Scientist: The target is a head-tail adaptor protein from Leptospira: MVPFEILRPVYNVADSSLDEERSEHITIFAESWKPKTRIRNSDNGIAYTTIYAVILPNEDIRPTDLIKWPQGISKEDFAIRGRYLSILYFYPAPDANQNVHHIEIEG

The starting binder is this nanobody: QVQLQESGGGLVEAGGSLRLSCLGSGLISSFDAVGWFRQAPGKEREFVASIQIRSGSTNYADSVKGRFTISRDNAKNTVYLQMSSLKPEDTAVYYCAGIRAGSPPVWGQGTQVTVSS

In silico complex, binder last:
Amino acid sequence: MVPFEILRPVYNVADSSLDEERSEHITIFAESWKPKTRIRNSDNGIAYTTIYAVILPNEDIRPTDLIKWPQGISKEDFAIRGRYLSILYFYPAPDANQNVHHIEIEG
Amino acid sequence: QVQLQESGGGLVEAGGSLRLSCLGSGLISSFDAVGWFRQAPGKEREFVASIQIRSGSTNYADSVKGRFTISRDNAKNTVYLQMSSLKPEDTAVYYCAGIRAGSPPVWGQGTQVTVSS
């Protein structure tokens, strides 16, 4: 299993801006994650990163959480070049008994 | 950046229906997905439903499956949330969000839905 860093956001009620001081930085555990570089034609072909992750079933991750990118960098480096990515896809995959077997996310 | 504006909230009796609208200042097709979220007082904002823009694939929270339907009208540049069989626990401010991979979400201002018993 590998660490996976997320932000649990708090938004200012007036304008839905991120209140980073009240937001919670959380490390959860994934079975795996993999970044993928994509090109968006609507942005003049500018490259962006998506992340696919398989999260362990007992981790408390929510569709409203933000993915911290890059993963596994220092707090100082994250302050300089870190970003928060929205979760685009969130799927708690069931086992045979309809319990969560793992959680698939992409953002 | 595209700005989002919700409308259609209001007061409704339990068992009733409402349709929420999410209108973009620019093309909603610039997003990869549009979602509806809600936040009751003193609670965290929670997922309700989403639609993937290119595939049309939809996803719903378990608490709303079978009662709510997300849909998109390209001609009107609008995403809808049709809510039926409303319950008092559906009371919340409802937000739409534009989701682009590699970016933080873009939020609308919210619209209040209040379900009375």

How does it sit?

Colleague: Numbering sequentially along each chain, without an antibody scheme, CDR3 pairs its Ser103 backbone with target strand residue Ser86. Binder Asp32 and Ile99 rest on target Leu88, while binder Asp32, Glu44 and Arg100 form salt bridges with target Arg40, Arg62 and Asp43, respectively. The framework also covers target Tyr11, Ser16, Pro63 and Thr64. All structures and outcomes here are computed, and none has been measured.

Scientist: Each round edits the best design so far, the template. What would you expect D32N+I99F+P105A to do to binding?

Colleague: Probably weaken it greatly, and no reliable pose emerges. The edits remove the charge facing target Arg40 and alter the packing on target Leu88 and Leu66. Any could be responsible.

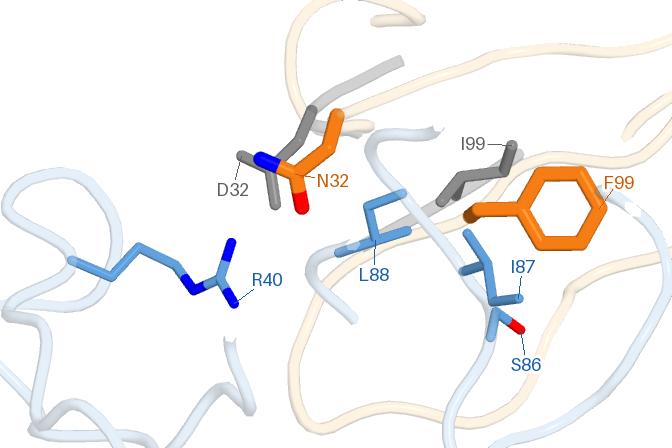
I99F and D32N near target Arg40 and Leu88, with old side chains gray, new ones orange and target residues blue. In every panel, a dashed line is a polar contact in that particular model; a bond that most other predictions lack is treated as absent in the text.

Scientist: Is the S103A variant a weaker or stronger partner?

Colleague: Apparently neither in the prediction, so the template stays. Alanine keeps the hydrogen bonds to target Ser86. These use the binder's backbone, which probably makes its serine hydroxyl dispensable.

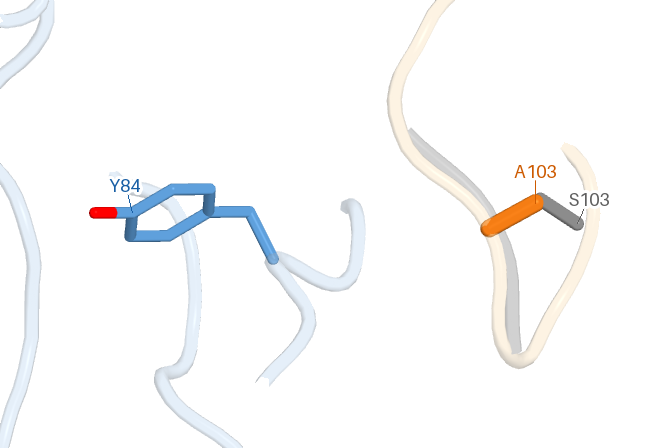
S103A beside target Tyr84.

Scientist: I need a binder at least as good as the template. Does I99P clear that bar?

Colleague: No, it is predicted to fall far short. Isoleucine rests against target Leu88, whereas the variant cannot be placed confidently. Proline has less reach and restricts the backbone, either of which could upset CDR3's fit.

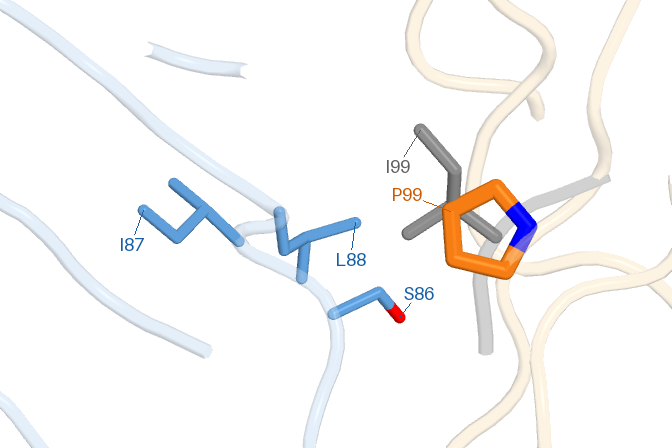
I99P overlaid on the template's pose, near target Ser86, Ile87 and Leu88.

Scientist: Weaker or stronger: the binder with A33Y?

Colleague: Weaker, by prediction. This CDR1 alanine only grazes target Leu88. Tyrosine may be too big for the gap, though the variant's position is too uncertain to show that.

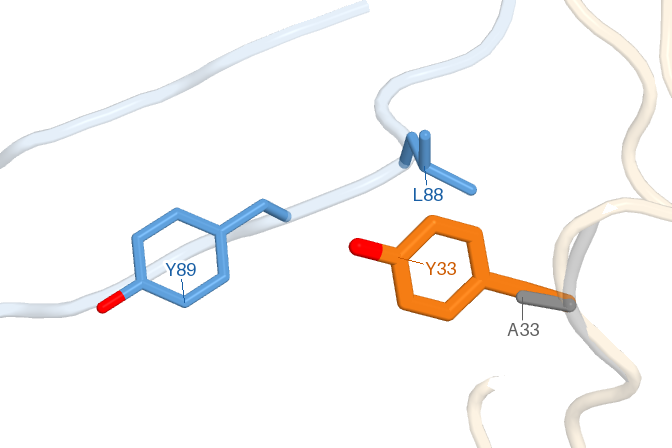
A33Y laid onto the template's pose, beside target Leu88 and Tyr89.

Scientist: Hypothetically, would Q52R make binding worse or better?

Colleague: Better, as modelled, and it joins the template. In CDR2, glutamine's hydrogen bond to the target Leu88 backbone gives way to arginine lying against that residue. Arginine's long hydrocarbon stem may suit the nonpolar leucine.

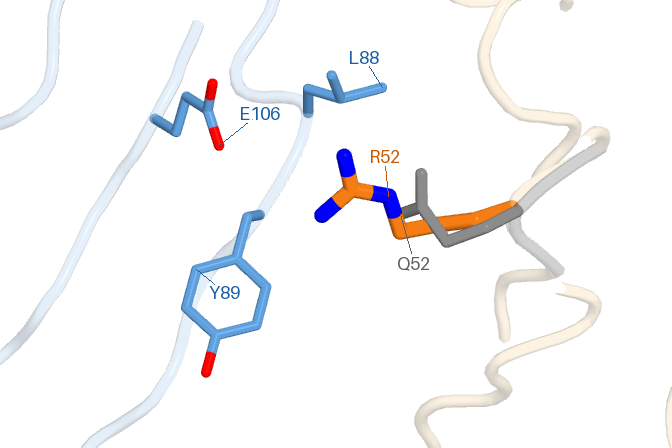
Q52R near target Leu88, Tyr89 and Glu106.

Scientist: On this new template, is S103A predicted to strengthen or weaken binding?

Colleague: Neither; predicted binding stays about the same, and serine remains. The binder's backbone again bonds to target Ser86 with either side chain.

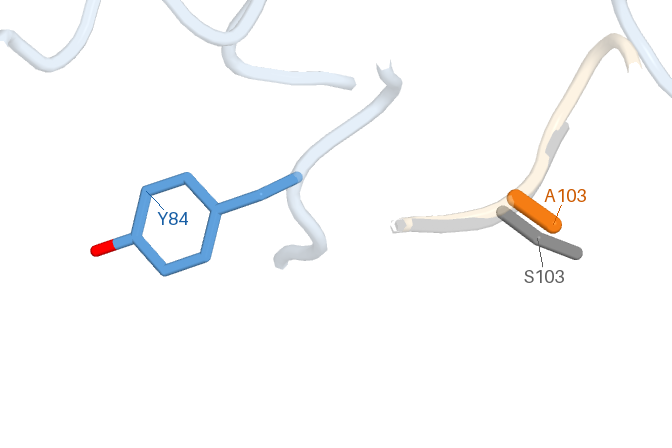
S103A in the Q52R background, beside target Tyr84.

Scientist: What would you expect from D32L?

Colleague: Probably much weaker binding, with no dependable pose. Leucine might preserve CDR1's packing on target Leu88, but it cannot replace the salt bridge to target Arg40. As a lone edit, it suggests that the negative charge matters.

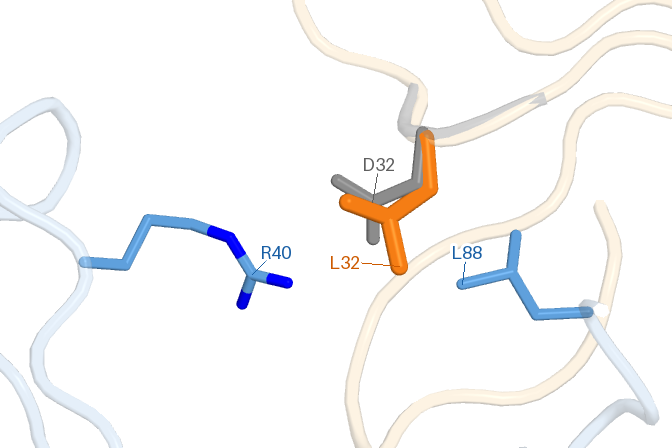
D32L overlaid on the template's pose, near target Arg40 and Leu88.

Scientist: Does R100Q+S103G make a weaker or stronger partner?

Colleague: A far weaker one, the prediction suggests, and its placement is unresolved. Binder Arg100 lies against target Arg40 despite their like charges, and pairs with target Asp43. Glutamine would relieve the repulsion but forfeit the salt bridge, while glycine may loosen the backbone paired with target Ser86. This round cannot separate those effects.

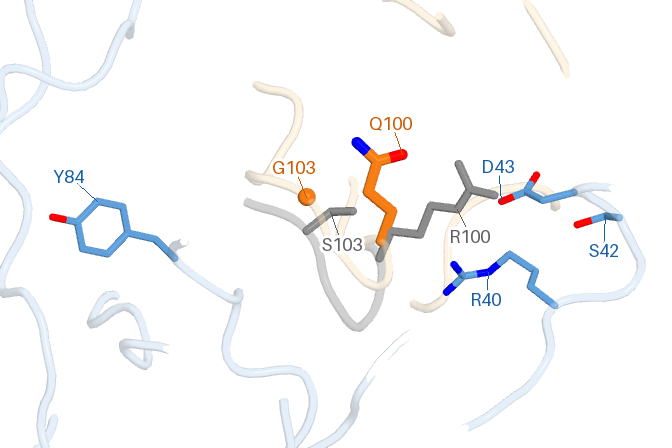
R100Q+S103G set on the template's pose, near target Arg40, Asp43 and Tyr84.

Scientist: Does D32Q+R100N+A101V at least match the template?

Colleague: No, its computed binding falls well short, without a trustworthy pose. Neutral amides replace the partners of target Arg40 and Asp43, and valine adds branching where the binder's backbone bonds to Arg40. Lost charge pairing is a plausible cause, though no edit is isolated.

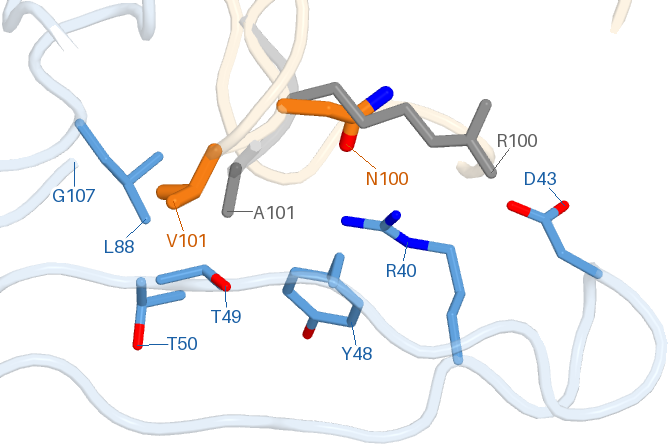
A101V and R100N overlaid on the template's pose, near target Arg40, Asp43 and Tyr48.

Scientist: Weaker or stronger with I99V?

Colleague: Much weaker in the model, which cannot settle on a placement. Valine is just one carbon smaller than isoleucine, so reach toward target Leu88 may be critical, although the contacts alone don't explain so large a drop.

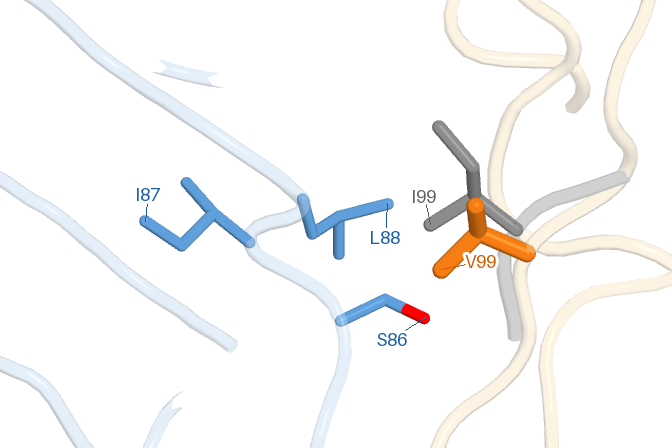
I99V laid onto the template's pose, near target Ser86 and Leu88.

Scientist: Would I99M make binding worse or better?

Colleague: Better, by prediction, so it is carried forward. Methionine keeps the contact with target Leu88 and extends to Ser86, perhaps because a longer, unbranched chain follows the surface more easily. That comes despite binder Asp32 and Arg52 losing their packing on Leu88, and binder Gly102 losing a backbone hydrogen bond to target Arg83.

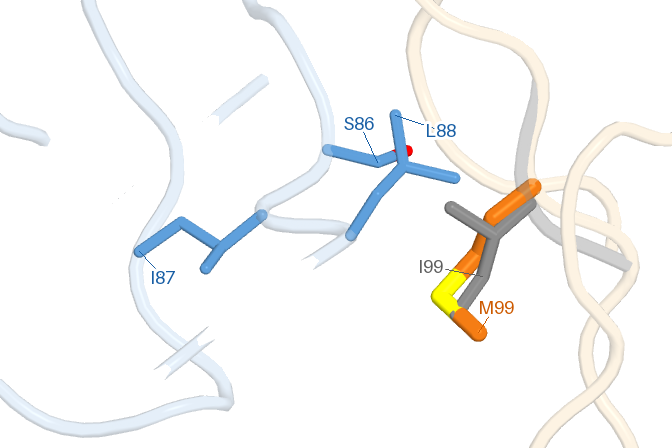
I99M beside target Ser86, Ile87 and Leu88.

Scientist: Is D32Y+G102I predicted to strengthen or weaken binding?

Colleague: To weaken it sharply, leaving the pose in doubt. Tyrosine gives up the charge pairing with target Arg40. Binder Gly102 sits lightly among target Tyr48, Thr49, Arg83, Leu85 and Gly107, where isoleucine may not fit. Either edit could be enough.

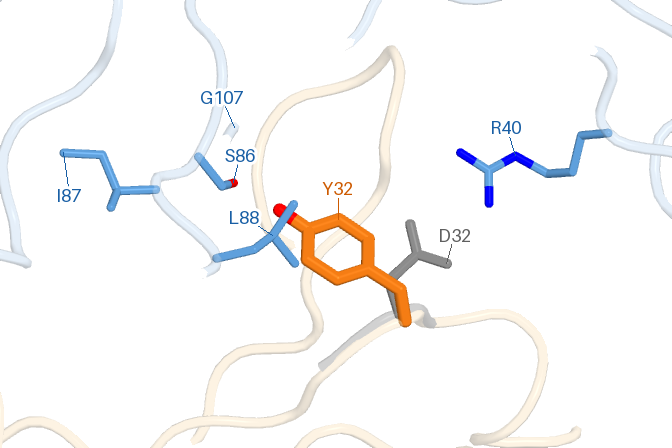
D32Y set on the template's pose, near target Arg40 and Leu88.

Scientist: What should A33V+P104F do to binding, if anything?

Colleague: It is expected to strengthen it, and both edits enter the template. Valine settles against target Leu88, which alanine hardly reaches. In CDR3, proline only skims target residues 84 to 86, whereas phenylalanine packs against Leu18, Leu66 and Tyr84 and pairs its backbone with Tyr84. Binder Pro105 also gains contact with target Ser86. Fuller nonpolar packing probably helps, but the credit cannot be divided.

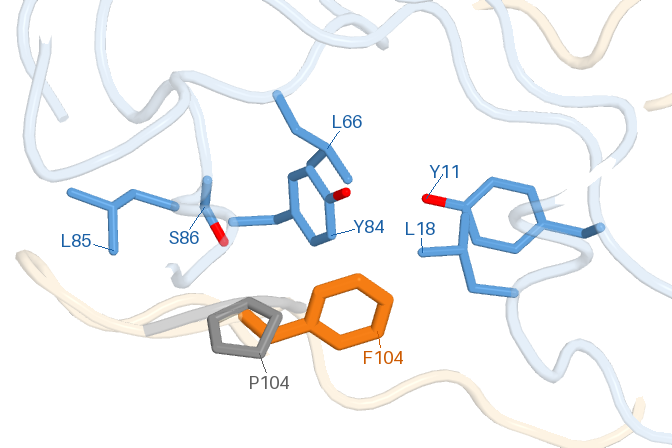
P104F among target Leu18, Leu66 and Tyr84.

Scientist: Is M99L+R100K+F104N a weaker or stronger partner?

Colleague: Far weaker, it appears, with no convincing predicted pose. Asparagine puts a small polar group where a ring covers target Leu18, Leu66 and Tyr84. The other edits look conservative, yet leucine changes the shape facing target Leu88, and lysine changes the geometry of the charge facing target Asp43. All could contribute.

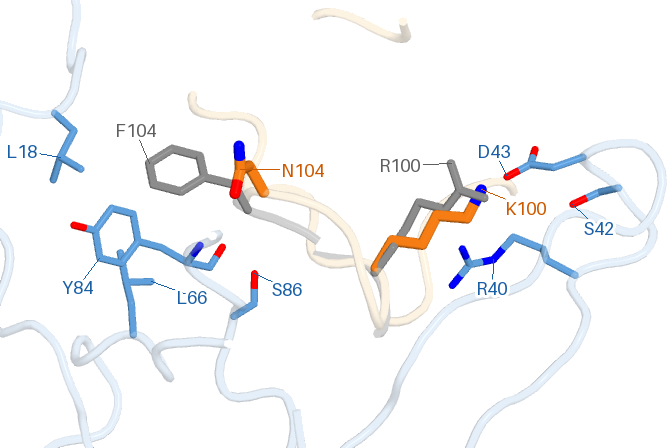
F104N and R100K overlaid on the template's pose, near target Asp43, Leu66 and Tyr84.

Scientist: Is R52N+A101Y+F104Y at least as good as the template?

Colleague: Yes, it surpasses it in predicted binding and replaces it. Binder Tyr101 keeps the backbone bond to target Arg40 and trades alanine's contact with Tyr48 for a spread across Thr50, Leu88, Glu106 and Gly107. Binder Tyr104 holds target Leu66 and Tyr84 but loses Leu18 and the backbone bond. Binder Arg52 by now only brushes target Tyr89, and asparagine makes no lasting contact. The new ring at 101 is a tempting explanation, but it is not tested alone.

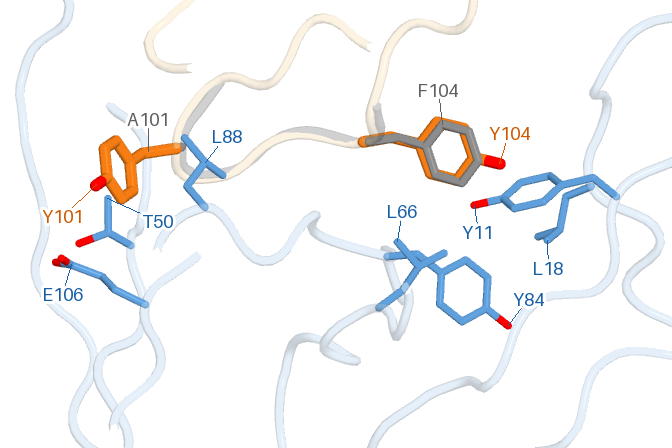
A101Y and F104Y near target Thr50, Leu66, Tyr84, Leu88 and Glu106.

Scientist: Weaker or stronger: the binder with V33W?

Colleague: Much weaker, as computed. Tryptophan still meets target Leu88, and binder Tyr104 gains a backbone bond to target Tyr84, but framework Phe47 loses its packing on target Pro63. The bulk may shift the nanobody, which would fit the earlier result for A33Y.

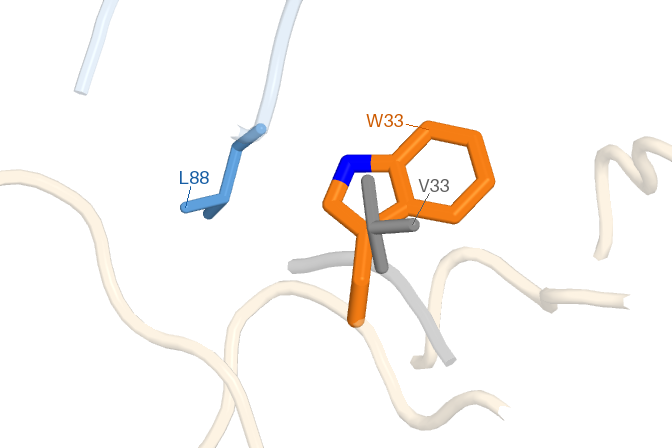
V33W beside target Leu88.

Scientist: Hypothetically, would V33Y+S103N+P105T bind worse or better?

Colleague: Far worse, by prediction, and it cannot be reliably positioned. A large ring again replaces valine at target Leu88. Asparagine enlarges the residue paired with target Ser86, and threonine removes the rigid proline resting on target Leu66 and Ser86. Crowding at binder position 33 is plausible, but the CDR3 edits may matter too.

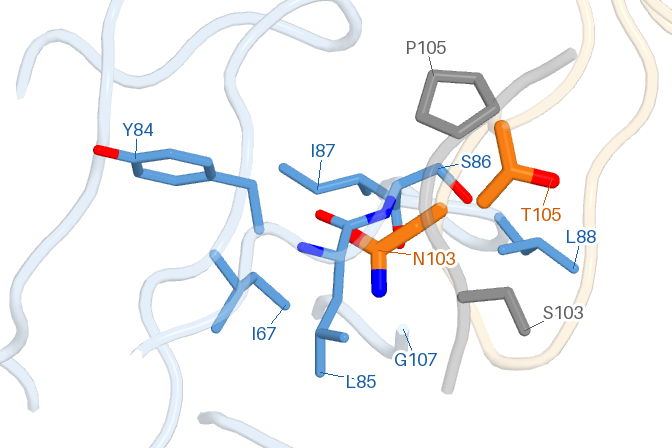
S103N and P105T laid onto the template's pose, near target Tyr84, Leu85 and Ser86.

Scientist: Is R100I+Y101S+G102R predicted to strengthen or weaken binding?

Colleague: To weaken it greatly, with no well-supported pose. Isoleucine cannot form the salt bridge to target Asp43, and serine is too small to span target Thr50 and Leu88. Arginine may also crowd the spot where glycine's backbone bonds to target Arg83. Their separate costs are unknown.

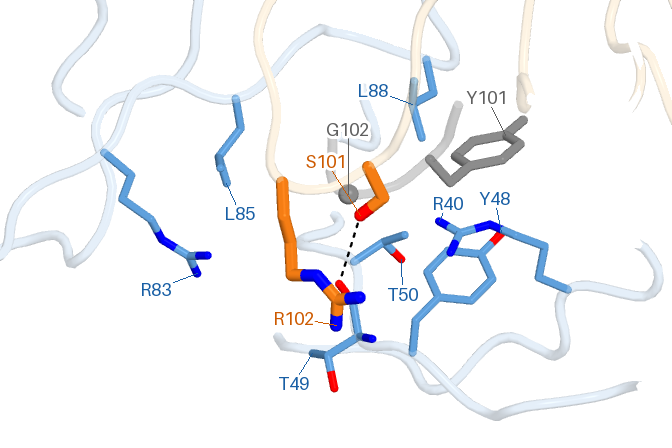
Y101S and G102R near target Arg40, Thr50, Arg83 and Leu88.

Scientist: Which design is best overall?

Colleague: The one carrying A33V+Q52N+I99M+A101Y+P104Y relative to the start. It is predicted to bind far better than the starting design, through a confidently modelled interface: QVQLQESGGGLVEAGGSLRLSCLGSGLISSFDVVGWFRQAPGKEREFVASINIRSGSTNYADSVKGRFTISRDNAKNTVYLQMSSLKPEDTAVYYCAGMRYGSYPVWGQGTQVTVSS

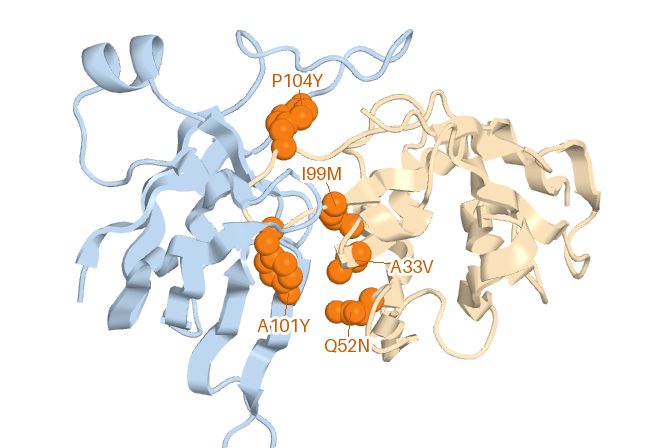
The whole final complex, with the target pale blue, the binder pale orange and side chains that differ from the start as orange spheres.

Scientist: So what does this target want from a binder?

Colleague: The predictions favor closely fitted packing around target Leu88, with a modest nonpolar residue such as valine at binder position 33 and flexible methionine at 99. They also favor designs with aromatic rings at 101, over target Thr50 and Leu88, and at 104, against target Leu66 and Tyr84, although support for the valine and the rings comes from combined edits.

Around that packing, the favored designs keep binder Asp32 opposite target Arg40 and binder Arg100 opposite target Asp43. They keep CDR3 against the target strand, with Gly102, Pro105 and a small residue at 103, where serine and alanine do about equally well. Framework Phe37, Glu44, Arg45, Phe47 and Trp107 supply further contacts but are untested, while binder position 52 ends without a steady partner.

The predictions argue against large rings at binder position 33, valine or proline at 99, and losing the acid at 32. More tentatively, since these changes appear only in combinations, they disfavor replacing Arg100 or Pro105, enlarging Gly102, or putting small polar residues at 101 and 104.